A binder of the BFN domain of bifunctional nuclease 1 from rice (Oryza sativa subsp. japonica) faced a chemically mixed site. Its strands placed leucine and tyrosine beside arginines, and its loops carried glutamates and a lysine, so covering nonpolar surface meant approaching charges of both signs.

Target sequence: CVQNNPRVLRLRDSAPHHAIVLKMEDGSDLLLPIIVMETPSIMLLAALRNIRIPRPTIYNVVKEMTERMGYAVRLVRITEMVHDAYYSRLYLAKIGNEEETISLDLKPSDAINIAFRCKVPIQVNRRIAYNNGLKV

Starting nanobody: EVQLVESGGGLVQPGGSLTLSCAASGSFDGFYYMAWYRQAPGKKRELVAGIQPNGETNYMDSVKGRFTISRDNAKNSVYLQMNSLRAEDTAVYYCAAYTIVDDKSYSYWGQGTLVTVSS

The predicted pose of the binder on its target:
């Protein structure tokens, strides 16, 4: 798996579609664009630019809810691509007992938003990065 | 195969300092979380401090401001700087590292290093 930092690209004249671009941090210079809906991309962009939002987002609620239930978000992984759609998993571990883990499926756009706010790694399966990544 | 090796434990007076070190031997793809636990005689093991690859940390309340965890991702190593030590900090300290392979969690543990705080 390869760790990365997200970027947001707006696709001109392709509303409501935007792209979240993951840059691979393994020295490959690969960029993985993930086509997403407008709302998750705008929410990620706001977080990346540290723009204050007066009410908590659903992603902030997820962070707080899991922590109050005794679990911490630990990482997100882009795990596969099926019919041009990427799948991802969110991994959580019990606070104080990291062997107790749970995971769940969710869209990459939501997983990336959660991971960024939780300040945890965003990983891409090596095969996905290699087969679908673009050199610039 | 991953093995964790701790060092730096010993006997110290109250108010003193120690630095614990833990290094993974062998090559292994990155850990998503590394931590120090401790266990005093007759007590349950407790999480002391943890650290993520990006440097984000968490601490148990009783050690905040006194202990500092850090990591070197290139060496898969974690460190615990312990200052202002108290008798209640006496315990065997364990290094732990965690990874996920094929949707399964794996943990790796060191052998433990004894820290004794006594006048």
């Amino acid at each position: 798996c390869v760790q990365n930092n997200p970027r947001v690209l707006r696709l001109r004249d392709s509303a409501p579609h935007h792209a979240i671009v993951l840059k691979m941090e393994d020295g490959s210079d690969l960029l993985l664009p993930i086509i997403v809906m407008e709302t998750p991309s705008i929410m990620l962009l706001a977080a990346l630019r540290n723009i204050r939002i007066p009410r908590p987002t659903i992603y902030n609620v997820v962070k707080e809810m899991t922590e109050r239930m005794g679990y911490a978000v630990r990482l997100v992984r882009i795990t596969e691509m099926v019919h041009d759609a990427y799948y991802s998993r969110l991994y959580l571990a019990k606070i104080g007992n990291e062997e107790e883990t749970i995971s769940l499926d969710l869209k990459p756009s939501d997983a990336i938003n959660i991971a960024f706010r939780c300040k945890v790694p965003i990983q891409v399966n090596r095969r996905i990065a290699y087969n679908n990544g673009l050199k610039v | 195969e991953v093995q964790l090796v701790e060092s730096g434990g010993g006997l110290v007076q109250p108010g003193g300092s120690l630095t614990l070190s833990c290094a993974a031997s062998g090559s292994f793809d990155g850990f998503y979380y590394m931590a120090w636990y401790r266990q005093a005689p007759g007590k349950k093991r407790e999480l002391v401090a943890g650290i993520q690859p990006n440097g984000e940390t968490n601490y148990m309340d009783s050690v905040k401001g006194r202990f500092t965890i850090s990591r070197d991702n290139a060496k898969n190593s974690v460190y615990l700087q312990m200052n202002s030590l108290r008798a209640e900090d006496t315990a065997v300290y364990y290094c732990a590292a965690y990874t996920i392979v094929d949707d399964k969690s794996y943990s790796y543990w060191g052998q433990g290093t004894l820290v004794t705080v006594s006048s």

All structures and binding outcomes here were predicted in silico, and none was measured. Numbering is sequential along each chain and follows no antibody scheme. Swaps were always in the binder, and the parent sequence was the best design at the time.

## Mutant 1

With the starting nanobody as the baseline, D29->S, N54->S and Y98->F greatly raised predicted affinity. The start had no reliable binding mode. In the mutant, S54 in CDR2 lay against target K119 and hydrogen-bonded to its backbone, F98 in CDR3 rested on target E98, and S29 in CDR1 made no lasting contact. Their contributions could not be separated, and all three entered the parent sequence.

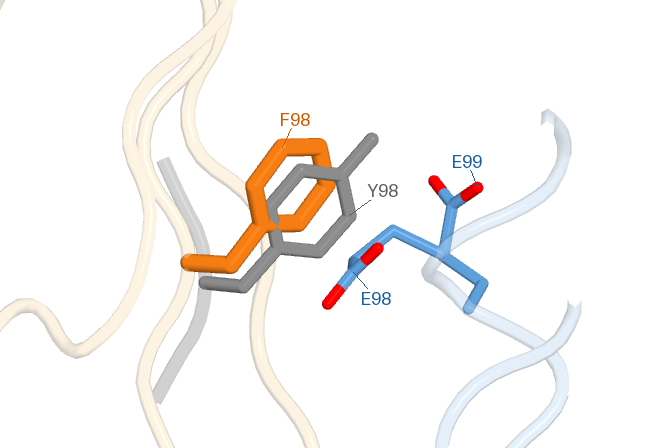
Y98->F near target E98 and E99, with the old side chain gray, the new one orange and target residues blue. These views use one predicted model apiece and draw its polar contacts as dashes; the description keeps to bonds found in a majority of the models.

## Mutant 2

G30->H, E56->L and I100->W were expected to lower affinity sharply, and no dependable pose remained. In the parent sequence, E56 in CDR2 formed a salt bridge with target K119, which leucine cannot do. I100 in CDR3 touched target Y91 and bonded through its backbone to target R77, while G30 had no steady partner. Lost charge pairing or tryptophan's bulk may have been responsible.

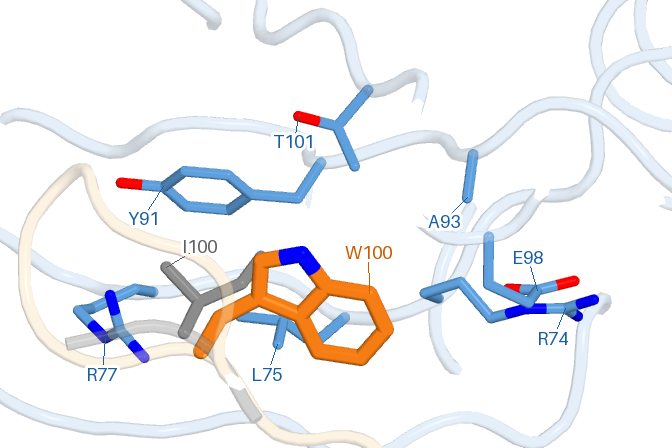
I100->W near target L75, R77 and Y91.

## Mutant 3

The Y32->F, Y33->L, E56->S mutant, set against the parent sequence, was a much weaker predicted binder. In CDR1, Y32 had hydrogen-bonded to target E98, and Y33 to target R74. All three replacements kept their packing, but both bonds and the salt bridge to target K119 disappeared, as did the backbone bond from binder I100. New hydrogen bonds from binder Y37 and Q52 did not compensate, suggesting that the original polar pairings mattered.

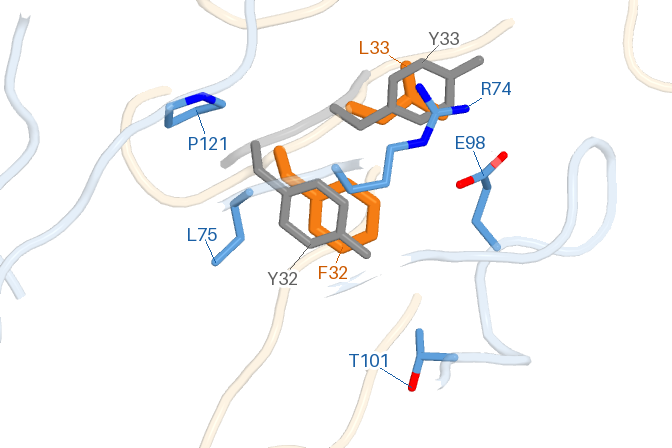
Y32->F and Y33->L near target R74, L75 and E98.

## Mutant 4

Together, Y32->F and Y33->I greatly worsened modelled binding. The nanobody could no longer be placed with confidence, although it retained E56. This pointed to the CDR1 tyrosines themselves, perhaps because neither replacement offered a hydroxyl to target R74 or E98.

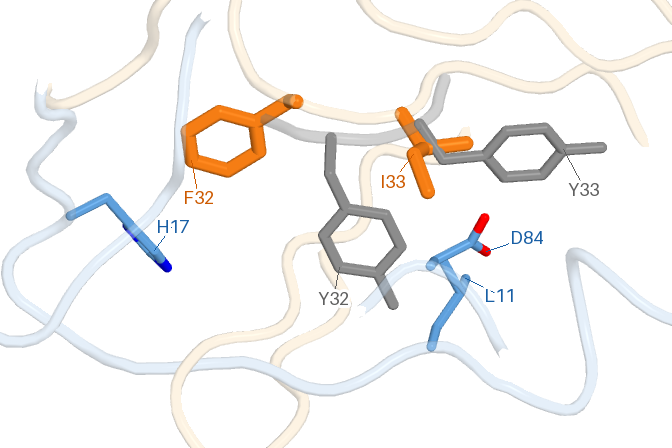
Y32->F and Y33->I, with the old binder laid onto the new pose, near target L11, H17 and D84.

## Mutant 5

Relative to the parent sequence, Y32->W and E56->K lowered predicted affinity steeply, leaving no credible pose. Tryptophan enlarged a ring that had fitted against target R74 and L75, and lysine put a positive charge where glutamate had paired with target K119. Crowding and repulsion were both plausible causes.

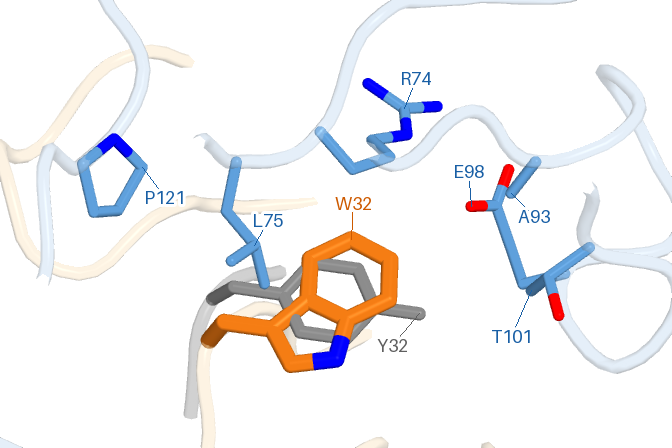
Y32->W near target R74, L75 and E98.

## Mutant 6

Y32->F, Y33->N and Y106->Q were expected to reduce affinity severely, and the binding mode became uncertain. Y106 in CDR3 had made no stable contact, so suspicion again fell on CDR1. Asparagine can hydrogen-bond, but lacks the reach and flat face that tyrosine presented to target R74 and E98.

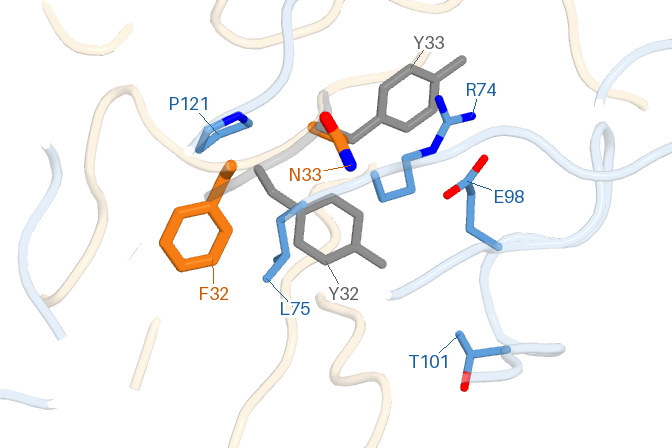
Y32->F and Y33->N near target R74, L75 and E98.

## Mutant 7

The Y33->K, S107->G mutant was a weaker predicted binder than the parent sequence. K33 formed a salt bridge with target E98 but sat close to the like-charged target R74. In CDR3, G107 lost serine's hydrogen bond and packing with target E99. The pose shifted, adding CDR1 contacts while breaking the bonds from binder S54 and E56 to target K119. Lysine seemed ill suited to a spot bordered by both charges.

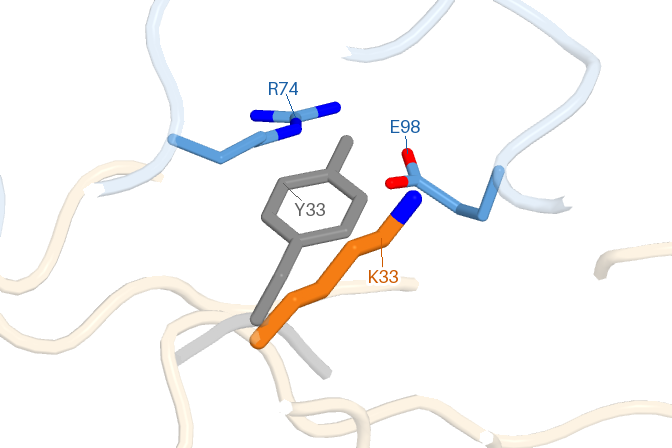
Y33->K near target R74 and E98.

## Mutant 8

Pairing Y33->K with I100->Y made computed binding far worse, with no trustworthy pose. Repulsion from target R74 may have recurred, and tyrosine may have fitted poorly where isoleucine had met target Y91, but neither effect was isolated.

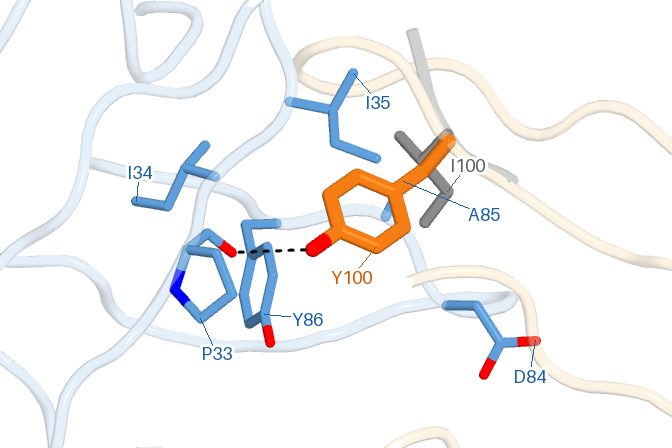
I100->Y, with the old binder laid onto the new pose, near target P33, I34, I35 and Y86.

## Mutant 9

With the parent sequence as the baseline, D102->N and S107->G raised predicted affinity. In CDR3, D102 had only grazed target R77, and N102 had no steady partner. G107 now bonded to target E99 through its backbone, while binder S105 gained packing on that glutamate and a hydrogen bond to the backbone of target E98. Glycine may have let the loop settle differently, although it had made no such bond alongside Y33->K. Both swaps were carried forward.

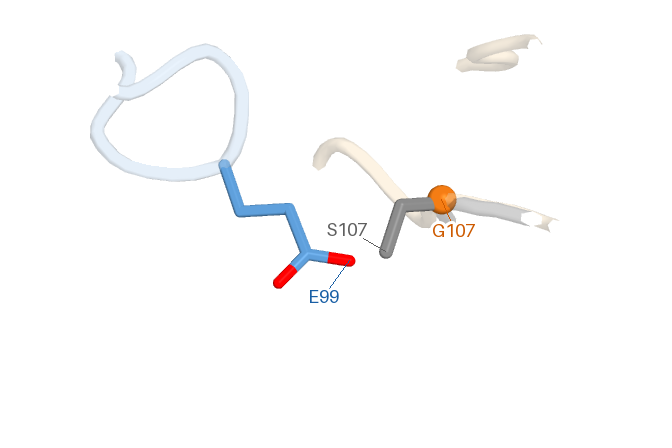
S107->G near target E99.

## Mutant 10

G30->T and I100->F were expected to raise affinity. Binder position 30 stayed without a steady contact. I100 had touched target L75, R77 and Y91, whereas F100 lay against target L75, Y91 and T101. The backbone bond to target R77 passed from binder position 100 to N102, and S105 lost its packing. A flat, nonpolar ring plausibly suited this patch, though it was not tested alone. Both swaps joined the parent sequence.

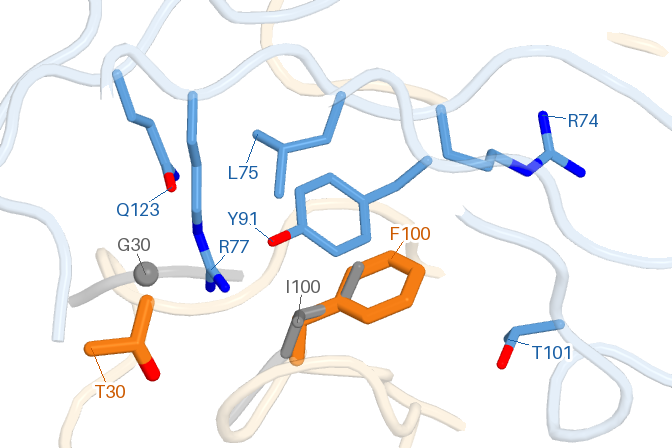
I100->F and G30->T, with target L75, R77, Y91, T101 and Q123.

## Mutant 11

The Y33->H, F98->H, N102->I mutant, set against the parent sequence, was a weaker binder in the model. H33 hydrogen-bonded to target R74 but left target E98, H98 lost touch with target E99, and I102 kept the backbone bond to target R77. Binder Y32 also lost its hold on target R74 and E98, while binder F31 gained contacts near the target's N-terminus. The smaller rings may have covered the acidic loop less well.

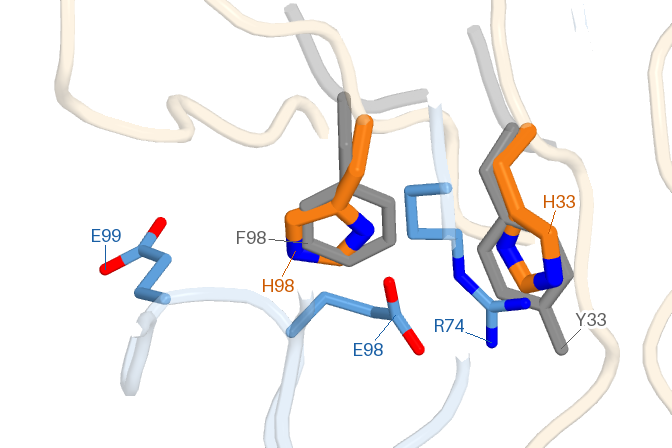
Y33->H and F98->H near target R74, E98 and E99.

## Mutant 12

Combining P53->N with F98->K greatly worsened predicted binding and left no well-defined pose. P53 in CDR2 had rested on target P121, and F98 on target E98 and E99. Lysine might seem a natural partner for these glutamates, but the loss of ring packing or of proline's rigidity may have outweighed any attraction.

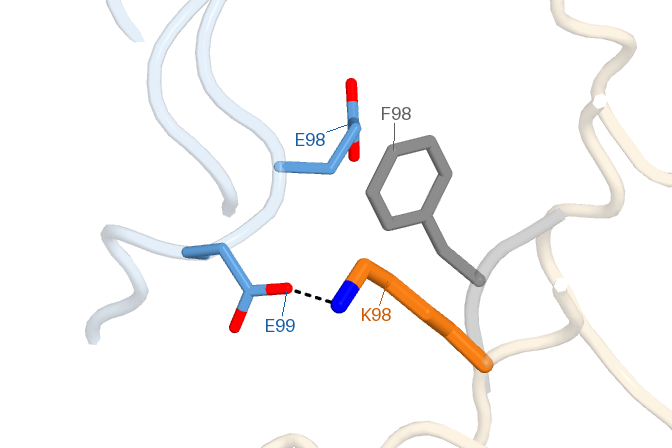
F98->K near target E98 and E99.

## Mutant 13

Compared with the parent sequence, Y32->Q and S105->R lowered predicted affinity. Q32 kept none of tyrosine's contacts. R105 exchanged serine's hydrogen bond for broad packing and a salt bridge with target E98, but approached the positive target R74. Binder F98 and G107 also disengaged from target E99. The new contacts apparently did not repay these costs.

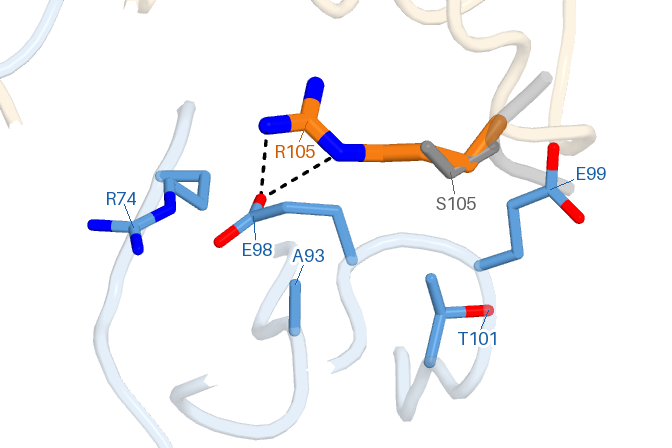
S105->R near target R74, E98, E99 and T101.

## Mutant 14

Q52->R and F100->I were expected to lower affinity drastically, and no convincing pose emerged. Q52 in CDR2 had brushed target R74, C118, K119 and V120, where arginine could meet crowding and repulsion. Isoleucine removed the ring from target L75 and Y91, but had supported a pose earlier, making arginine the likelier, though unproven, cause.

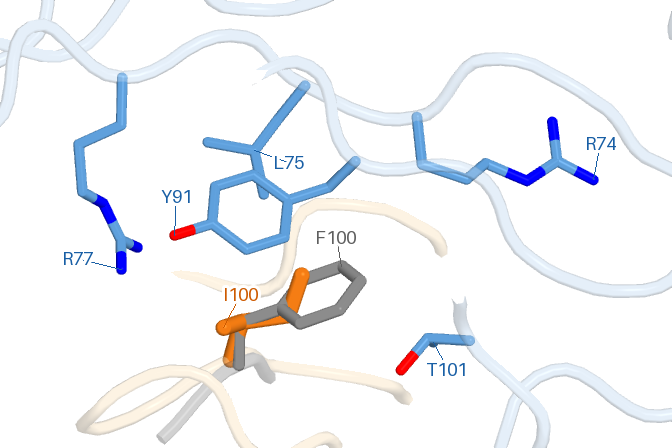
F100->I near target L75, Y91 and T101.

## Mutant 15

The Q52->I, N102->E mutant was a far weaker predicted binder than the parent sequence. I52 made the same glancing contacts as glutamine, and E102 kept the backbone bond to target R77. Binder Y32 rearranged its contacts, and binder D103 lost packing on target Y91. These modest changes did not explain so large a drop.

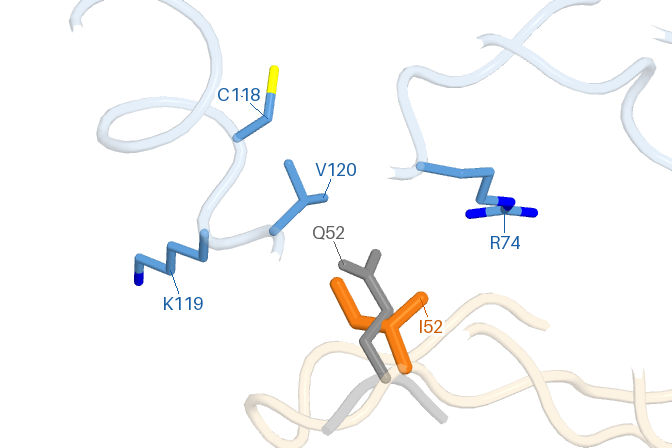
Q52->I near target R74, C118, K119 and V120.

## Final design and site preferences

The best design was mutant 10, which carried D29->S, G30->T, N54->S, Y98->F, I100->F, D102->N and S107->G. It had a confidently modelled interface and was predicted to bind far better than the start.

Final sequence: EVQLVESGGGLVQPGGSLTLSCAASGSFSTFYYMAWYRQAPGKKRELVAGIQPSGETNYMDSVKGRFTISRDNAKNSVYLQMNSLRAEDTAVYYCAAFTFVNDKSYGYWGQGTLVTVSS

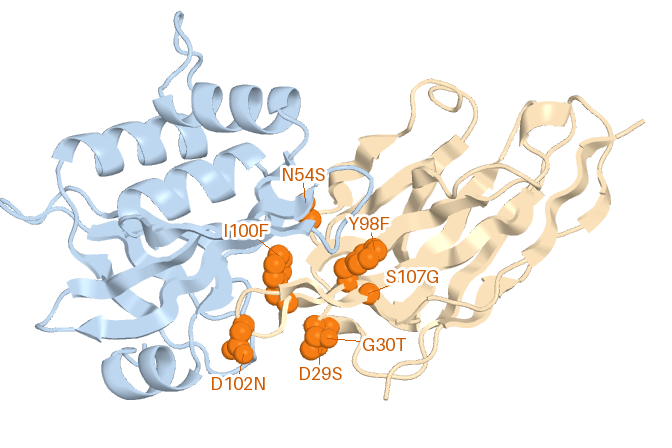
The final complex, with the target pale blue, the binder pale orange and side chains that differ from the start as orange spheres.

The predictions favored aromatic rings across this mixed surface: binder Y32 and Y33 against target R74 and E98, F98 on the target's acidic loop, and F100 on target L75, Y91 and T101. In CDR2, they favored proline at 53 against target P121, with a small hydrogen-bonding residue at 54 and an acid at 56 for target K119. Framework L47 covered target G96. Binder N102, D103, S105 and G107 added hydrogen bonds, mostly involving backbone atoms, which suggested that the shape of CDR3 mattered as well.

Designs were disfavored when they replaced either CDR1 tyrosine, removed the acid at 56, altered Q52 or brought a positive charge near target R74, even one that paired with target E98. Because every mutant combined swaps, these preferences for individual positions remained inferences.